The target was an IPT/TIG domain-containing protein from Betaproteobacteria, possibly a single domain of it. The binding site was a largely hydrophobic set of strands and their adjoining loops, and the binder was a nanobody. Every structure and outcome here was computed, and none was measured.

Target sequence: MNFLKLRRVVWATLFVCGTAMAAPHASVPSVATVGRPVAVTGGGFNPGALISVRVTGPGDTVSMAAVVVAADGSLTHTLVVAQDGAHRVQLLLADGSAATPELLFQATR

Starting nanobody: QVKLEESGGGLVQAGRSLRLSCAASEHLSRIYIAGWFRQAPGKERESVAVIVISDGETSYADSVKGRFTISRDNAKKTLYLQMNSLKPEDTAVYYCAAVTSKYKPSYSWGQGTQVTVSS

A model of the two together, with the target as the first chain:
């Protein structure tokens, strides 16, 4: 029971039947090397869900990939960036909403 | 907005193969992500296979890995799902879907094609 909605009109506690499950979460190394693989990992997703991985880099460059969530609710996605500098990674549900908080990393040569 | 039309569904015996086709109204280079989804009665829609068009990278649901293959033919503007070693659990309506925007995953969906796998 640790759920906060941004809509501030009404507080509602949802009782979810079943086991206590972690909220969707993801991580990426905070520093990466240009041209080398960078692993985005996560868990707590619905098995079989499609997660889009949107990477925004220097100069507002954007790329998008997709990964199918594993049966255990985990995901792994490898990305390679071409530019040094700040990158933002957003994992998105099929409806376009954010699945997790935005991830940040710096790419260096 | 890309239009998608699935074909190739039907009734098939377990252990056999089937190939689904998805015709797109636009050249596939206009698509960033394409995929196949399925929905069985009483279950939520699940992703089956996806492909990133620019680099050909694929991802599959665990339940179909090694049996299903997504592919495309750019000249025919067509996506395929080759389904081998079919099981009764594969019975579902199969949908083709595509994302044409690199900024958000706004999917265009086909009408669906029924696949029924009998034992």
């Amino acid at each position: 029971m640790n759920f906060l909605k941004l809509r501030r009109v009404v507080w509602a506690t949802l009782f979810v039947c079943g086991t206590a499950m972690a909220a969707p979460h993801a991580s990426v190394p905070s520093v990466a090397t240009v041209g080398r693989p960078v692993a985005v990992t996560g868990g707590g997703f619905n098995p079989g869900a499609l997660i889009s991985v949107r990477v925004t880099g220097p100069g507002d460059t954007v790329s998008m990939a997709a990964v199918v969530v594993a049966a255990d609710g985990s995901l792994t996605h490898t990305l390679v960036v071409a530019q040094d500098g700040a990158h933002r990674v957003q994992l998105l549900l099929a409806d376009g909403s954010a699945a997790t908080p935005e991830l940040l990393f710096q790419a260096t040569r | 907005q890309v239009k998608l039309e699935e074909s190739g569904g039907g009734l098939v015996q377990a252990g056999r193969s089937l190939r689904l086709s998805c015709a797109a109204s636009e050249h596939l280079s206009r698509i960033y992500i394409a995929g196949w989804f399925r929905q069985a009665p009483g279950k939520e829609r699940e992703s089956v296979a996806v492909i990133v068009i620019s680099d050909g990278e694929t991802s599959y649901a665990d339940s179909v890995k090694g049996r299903f293959t997504i592919s495309r033919d750019n000249a025919k503007k067509t996506l395929y799902l080759q389904m081998n070693s079919l099981k009764p659990e594969d019975t579902a309506v199969y949908y083709c879907a595509a994302v044409t925007s690199k900024y958000k995953p706004s999917y265009s969906w086909g009408q669906g094609t029924q696949v029924t796998v009998s034992s």

Numbering runs sequentially along each chain, without an antibody scheme. Substitutions always refer to the nanobody. Each variant was compared with the parent sequence, the best design up to that point.

## Variant 1: K102→Y

K102, in CDR3, lay against target V62. Tyrosine there was predicted to bind far worse, and no reliable binding pose emerged. A bulky ring may have fitted poorly where the flexible lysine had been.

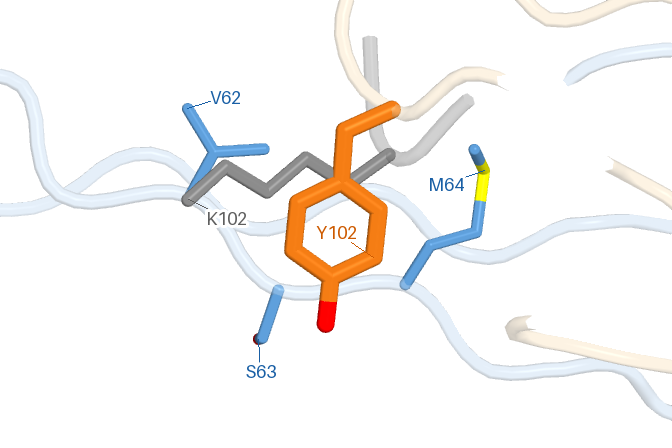
K102→Y overlaid on the parent's pose near target V62, S63 and M64, with the old side chain gray, the new one orange and the target blue. Here and below, any dashes link polar atoms that lie close in one sampled model; the text counts only contacts that most of the models share.

## Variant 2: Y107→S

The CDR3 residue Y107 rested on target L50. Serine underperformed in silico. It still touched L50 and formed a backbone hydrogen bond with target A94, but the pose shifted and binder I33, S47 and V50 lost contacts. The ring probably helped seat the nanobody.

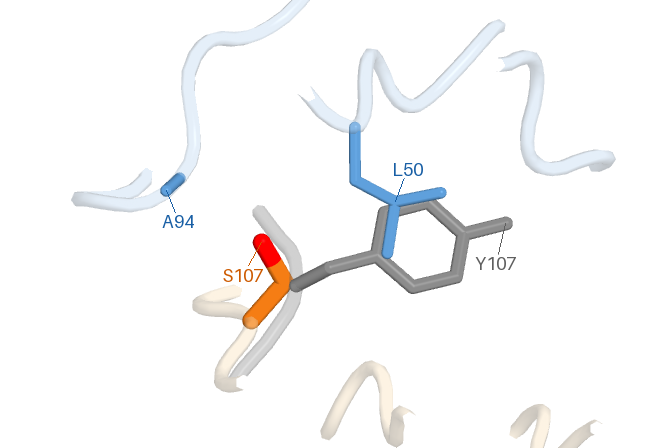
Y107→S beside target L50 and A94, with the parent overlaid on the new pose.

## Variant 3: V99→L + K102→P

In CDR3, V99 grazed target M64 and K102 contacted target V62. This pair was predicted to bind far better and became the parent sequence.

L99 remained peripheral, while P102 covered target V62 and M64 and took over binder Y103's backbone hydrogen bond to target R54. Binder Y107 gained a hydrogen bond to target S52. Proline may have stiffened the loop favorably, although neither substitution was tested alone.

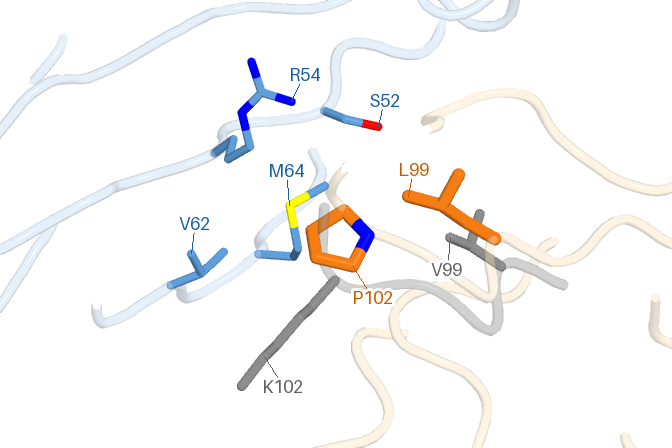
V99→L and K102→P with target S52, R54, V62 and M64.

## Variant 4: S59→F + P105→S

S59, in CDR2, touched target V67 and V68 and hydrogen-bonded to the V68 backbone. P105, in CDR3, sat against target L92 and G96. The combination was predicted to be strongly deleterious, leaving no dependable pose. Phenylalanine lacks serine's hydroxyl and serine lacks proline's nonpolar ring, so either loss could have mattered.

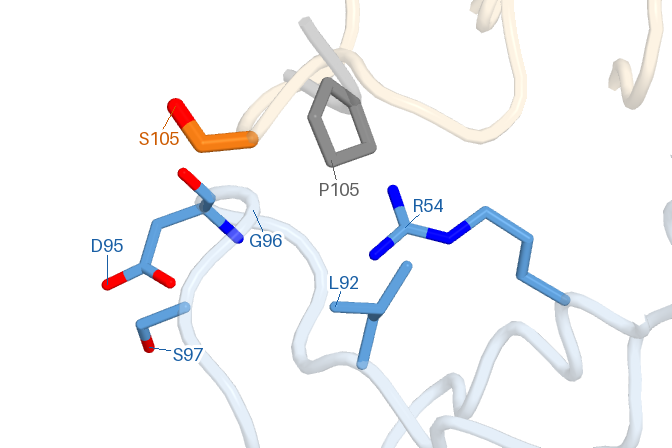
P105→S overlaid on the parent's pose near target R54, L92 and G96.

## Variant 5: P102→Y + Y103→F + Y107→W

P102 and Y103 shared target V62, while Y107 contacted target L50, S52 and A94. The variant underperformed by a wide margin in silico. Hydrogen bonds to target R54 and S52 disappeared, and F103 only brushed the surface. The larger rings at 102 and 107 may have unsettled CDR3.

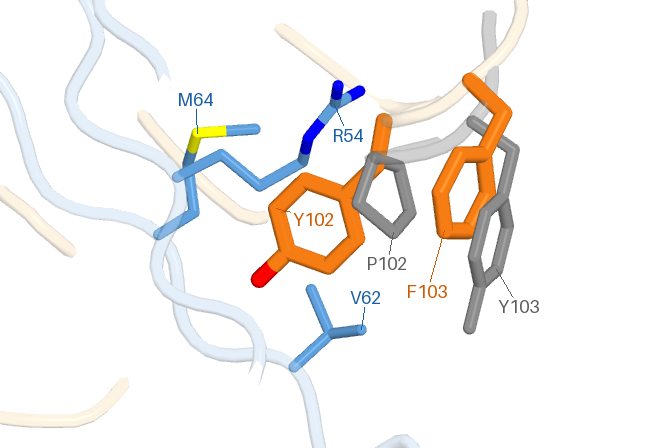
P102→Y and Y103→F beside target R54, V62 and M64.

## Variant 6: I33→L + P105→S + Y107→N

I33, in CDR1, met target M64 and A66, while P105 and Y107 covered target L92 and L50, respectively. Predicted binding was much worse, with no credible pose. Two small polar residues plausibly left the hydrophobic surface poorly covered, but individual effects were unresolved.

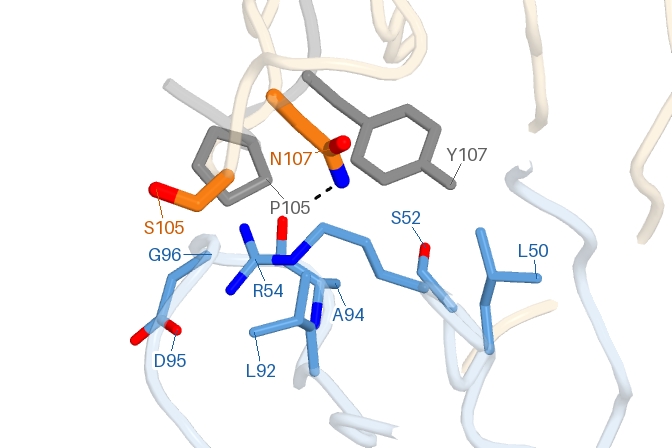
P105→S and Y107→N near target L50, S52, L92 and A94.

## Variant 7: V50→D + V52→F + P102→I

In CDR2, V50 nestled against target L50, A66 and V68, and V52 against target A65. P102 contacted target R54, V62 and M64. Replacing all three was predicted to be highly deleterious, and the pose became uncertain. Burying aspartate's charge among nonpolar groups was one possible cause.

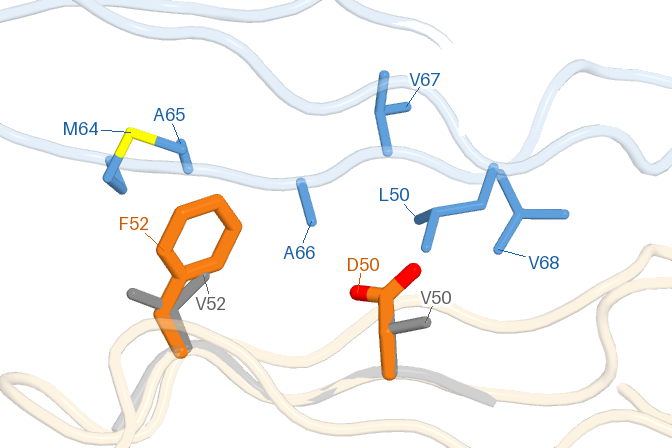
V50→D and V52→F overlaid on the parent's pose near target L50, A65, A66 and V68.

## Variant 8: V50→T + P102→A + Y103→V

V50 occupied the patch around target L50, while P102 and Y103 lay on target V62. This variant was also predicted to bind far worse and could not be placed reliably. Added polarity at 50 and smaller CDR3 side chains may have weakened both patches.

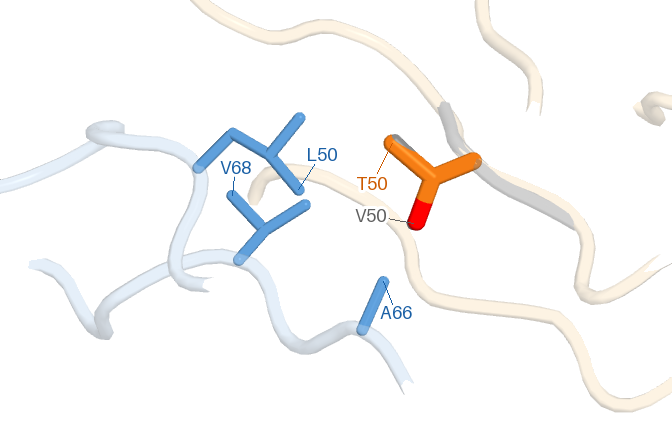
V50→T overlaid on the parent's pose beside target L50, A66 and V68.

## Variant 9: P105→A + S106→K

P105 contacted target L92 and G96, and its neighbor S106 skimmed target A94. The pair was predicted to be roughly neutral and was not retained. A105 kept contact with G96 but lost L92, while K106 lightly touched target A94 and D95. Small gains and losses may have cancelled.

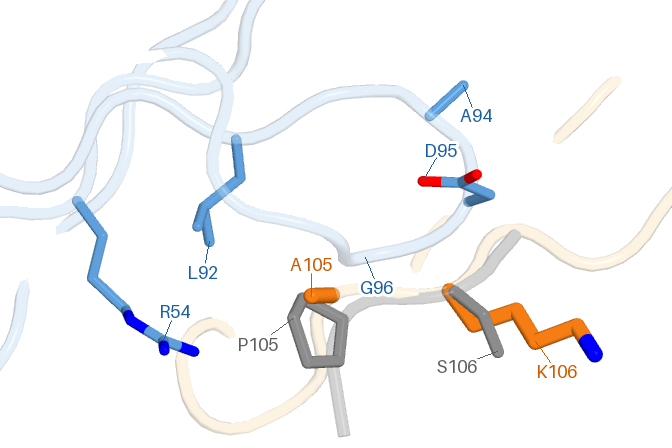
P105→A and S106→K with target L92, A94, D95 and G96.

## Variant 10: R30→S + V52→E

R30, in CDR1, made no lasting target contact, whereas V52 touched target A65. The variant was predicted to bind worse. S30 stayed off the interface and E52 still met A65. A carboxylate may have suited that nonpolar neighbor poorly, though an indirect effect of position 30 remained possible.

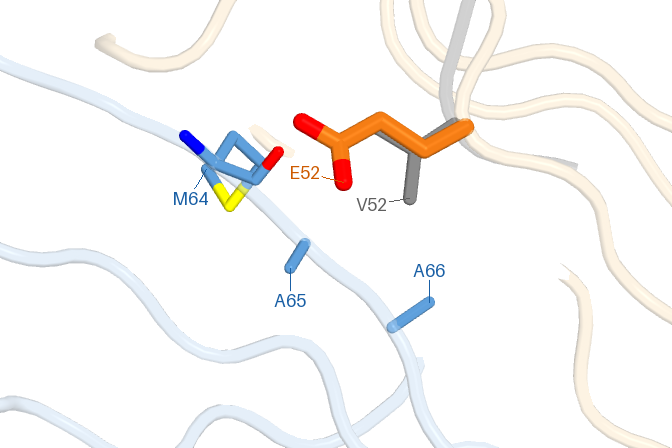
V52→E beside target M64, A65 and A66.

## Variant 11: S106→K

S106 had only marginal contact with target A94. Lysine alone outperformed it in silico and entered the parent sequence.

K106 lay against target D95, where opposite charges probably helped, and binder Y107 gained a backbone hydrogen bond with target A94. Comparison with variant 9 suggested that P105→A had offset this benefit.

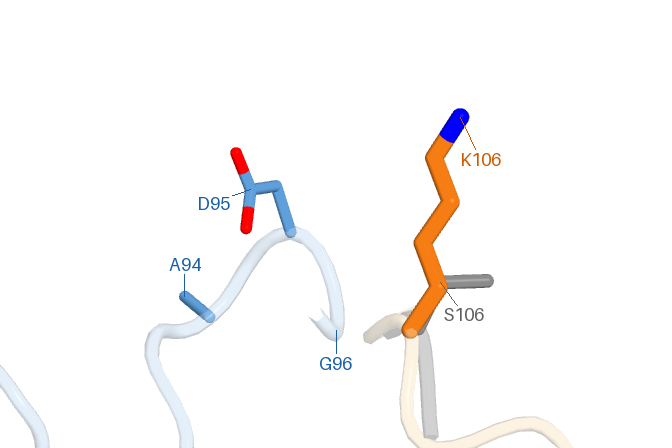
S106→K next to target A94, D95 and G96.

## Variant 12: Y107→W

Y107 rested on target L50 and A94 and hydrogen-bonded to target S52 and the A94 backbone. Tryptophan was predicted to be severely deleterious. It kept L50 and a bond to A94 but lost S52, while binder P105 and K106 lost target L92 and D95, respectively. The larger ring apparently disturbed its neighbors.

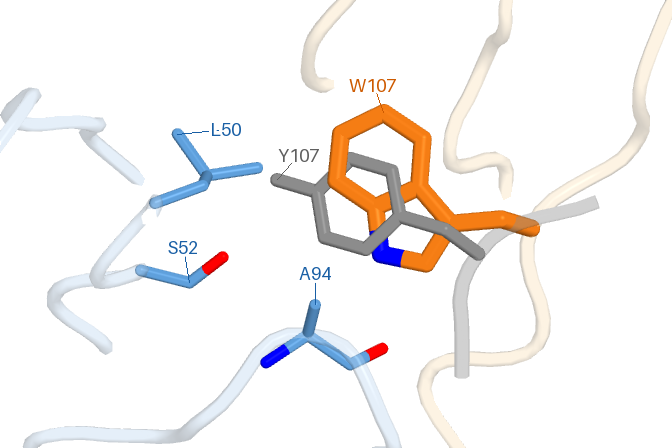
Y107→W with target L50, S52 and A94.

## Variant 13: V50→P

V50 sat among target L50, A66 and V68. With proline, predicted binding was far worse. Those contacts survived, but binder S47 and S59 lost hydrogen bonds to the backbone of target G48 and V68, respectively. Proline, lacking an amide hydrogen, probably distorted the nanobody's strand.

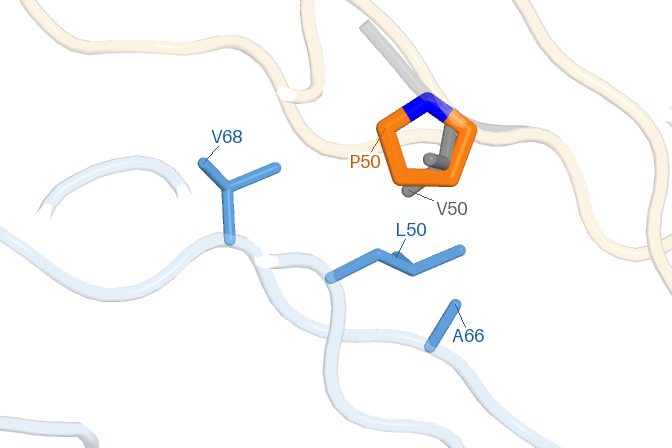
V50→P against target L50, A66 and V68.

## Variant 14: Y32→L + A34→M + Y107→F

In CDR1, Y32 touched target M64 and A34 had no persistent contact. Y107 engaged target L50, S52 and A94. Together the substitutions were predicted to be beneficial, and all were carried forward.

F107 kept the L50 and A94 contacts without the S52 hydrogen bond, so the hydroxyl appeared dispensable here. L32 only grazed M64, M34 stayed off the target, and binder D62 gained contact with target A70. The contacts did not clearly explain the improvement or identify its source.

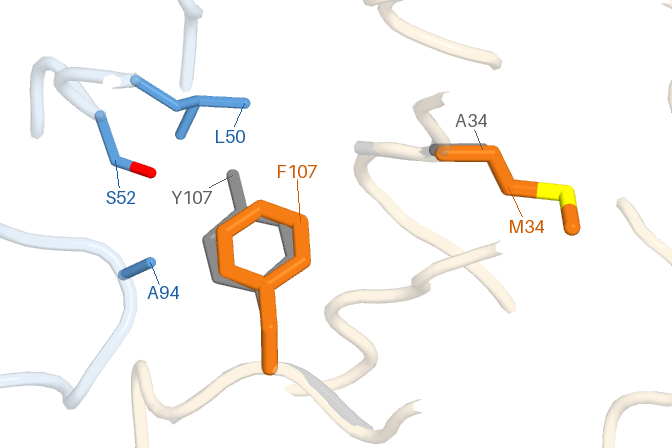
Y107→F and A34→M, shown with target L50, S52 and A94.

## Variant 15: S59→G + Y103→N + P105→L

S59 bonded to the backbone of target V68, Y103 touched target V62, and P105 met target L92 and G96. The variant greatly underperformed in silico. L105 preserved proline's contacts, but G59 lost the hydrogen bond, N103 left the surface, and binder K106 lost target D95. These losses probably added up.

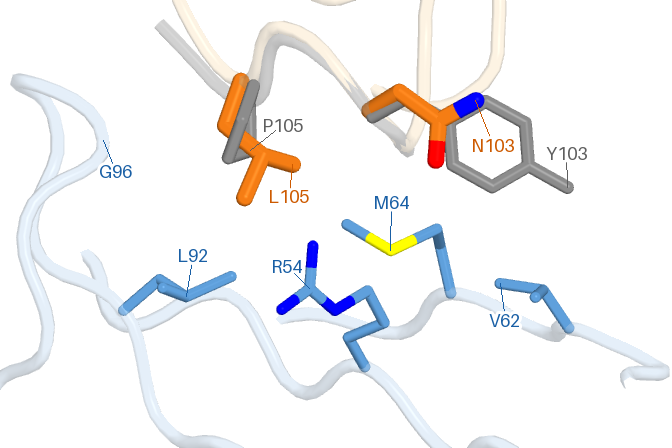
Y103→N and P105→L near target V62, L92 and G96.

## Variant 16: F107→I

F107 bridged target L50 and A94. Isoleucine was predicted to bind much worse. It held A94 but no longer reached L50, suggesting that hydrophobicity could not replace the ring's shape and length.

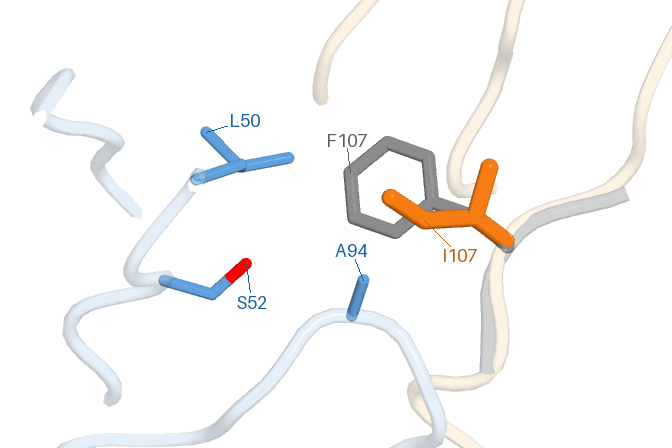
F107→I beside target L50, S52 and A94.

## Variant 17: S59→W + P102→Y

S59 contacted target V67 and V68, and P102 engaged target R54, V62 and M64. The two aromatic replacements were predicted to be strongly deleterious and yielded no trustworthy pose. Crowding at either position was plausible, consistent with variants 1 and 4.

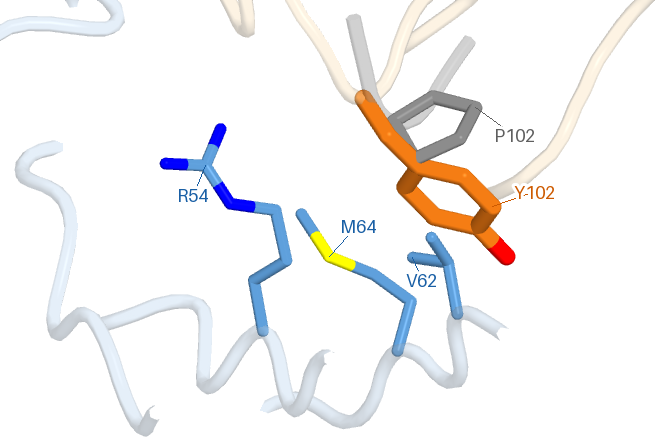
P102→Y near target R54, V62 and M64.

## The resulting design

Variant 14 was the best overall, carrying Y32→L + A34→M + V99→L + K102→P + S106→K + Y107→F. It was predicted to bind far better than the starting nanobody, with a confidently modelled interface.

Final nanobody: QVKLEESGGGLVQAGRSLRLSCAASEHLSRILIMGWFRQAPGKERESVAVIVISDGETSYADSVKGRFTISRDNAKKTLYLQMNSLKPEDTAVYYCAALTSPYKPKFSWGQGTQVTVSS

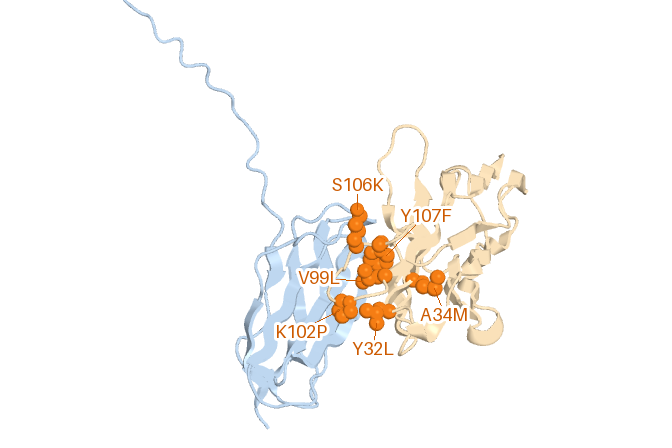
The final complex, with the target pale blue, the nanobody pale orange and substituted side chains as orange spheres.

## What the predictions favored

The predictions favored nonpolar coverage of the target's strands. Binder F37, V50 and F107 surrounded target L50, while binder I33 and V52 covered target M64 to A66. Position 107 did best with a phenylalanine or tyrosine ring, and position 50 with valine.

In CDR3, the favored arrangement placed P102 and Y103 over target V62, P105 against target L92, and positively charged K106 beside target D95. Binder S47, S59, D62, P102 and F107 added hydrogen bonds, mostly to the target's backbone.

The clearest substitutions to avoid were tyrosine at 102, proline at 50, and tryptophan, isoleucine or serine at 107. Polar or acidic residues at 50 and 52, and replacements of S59, Y103 or P105, also looked unpromising, although they were tested only in combinations.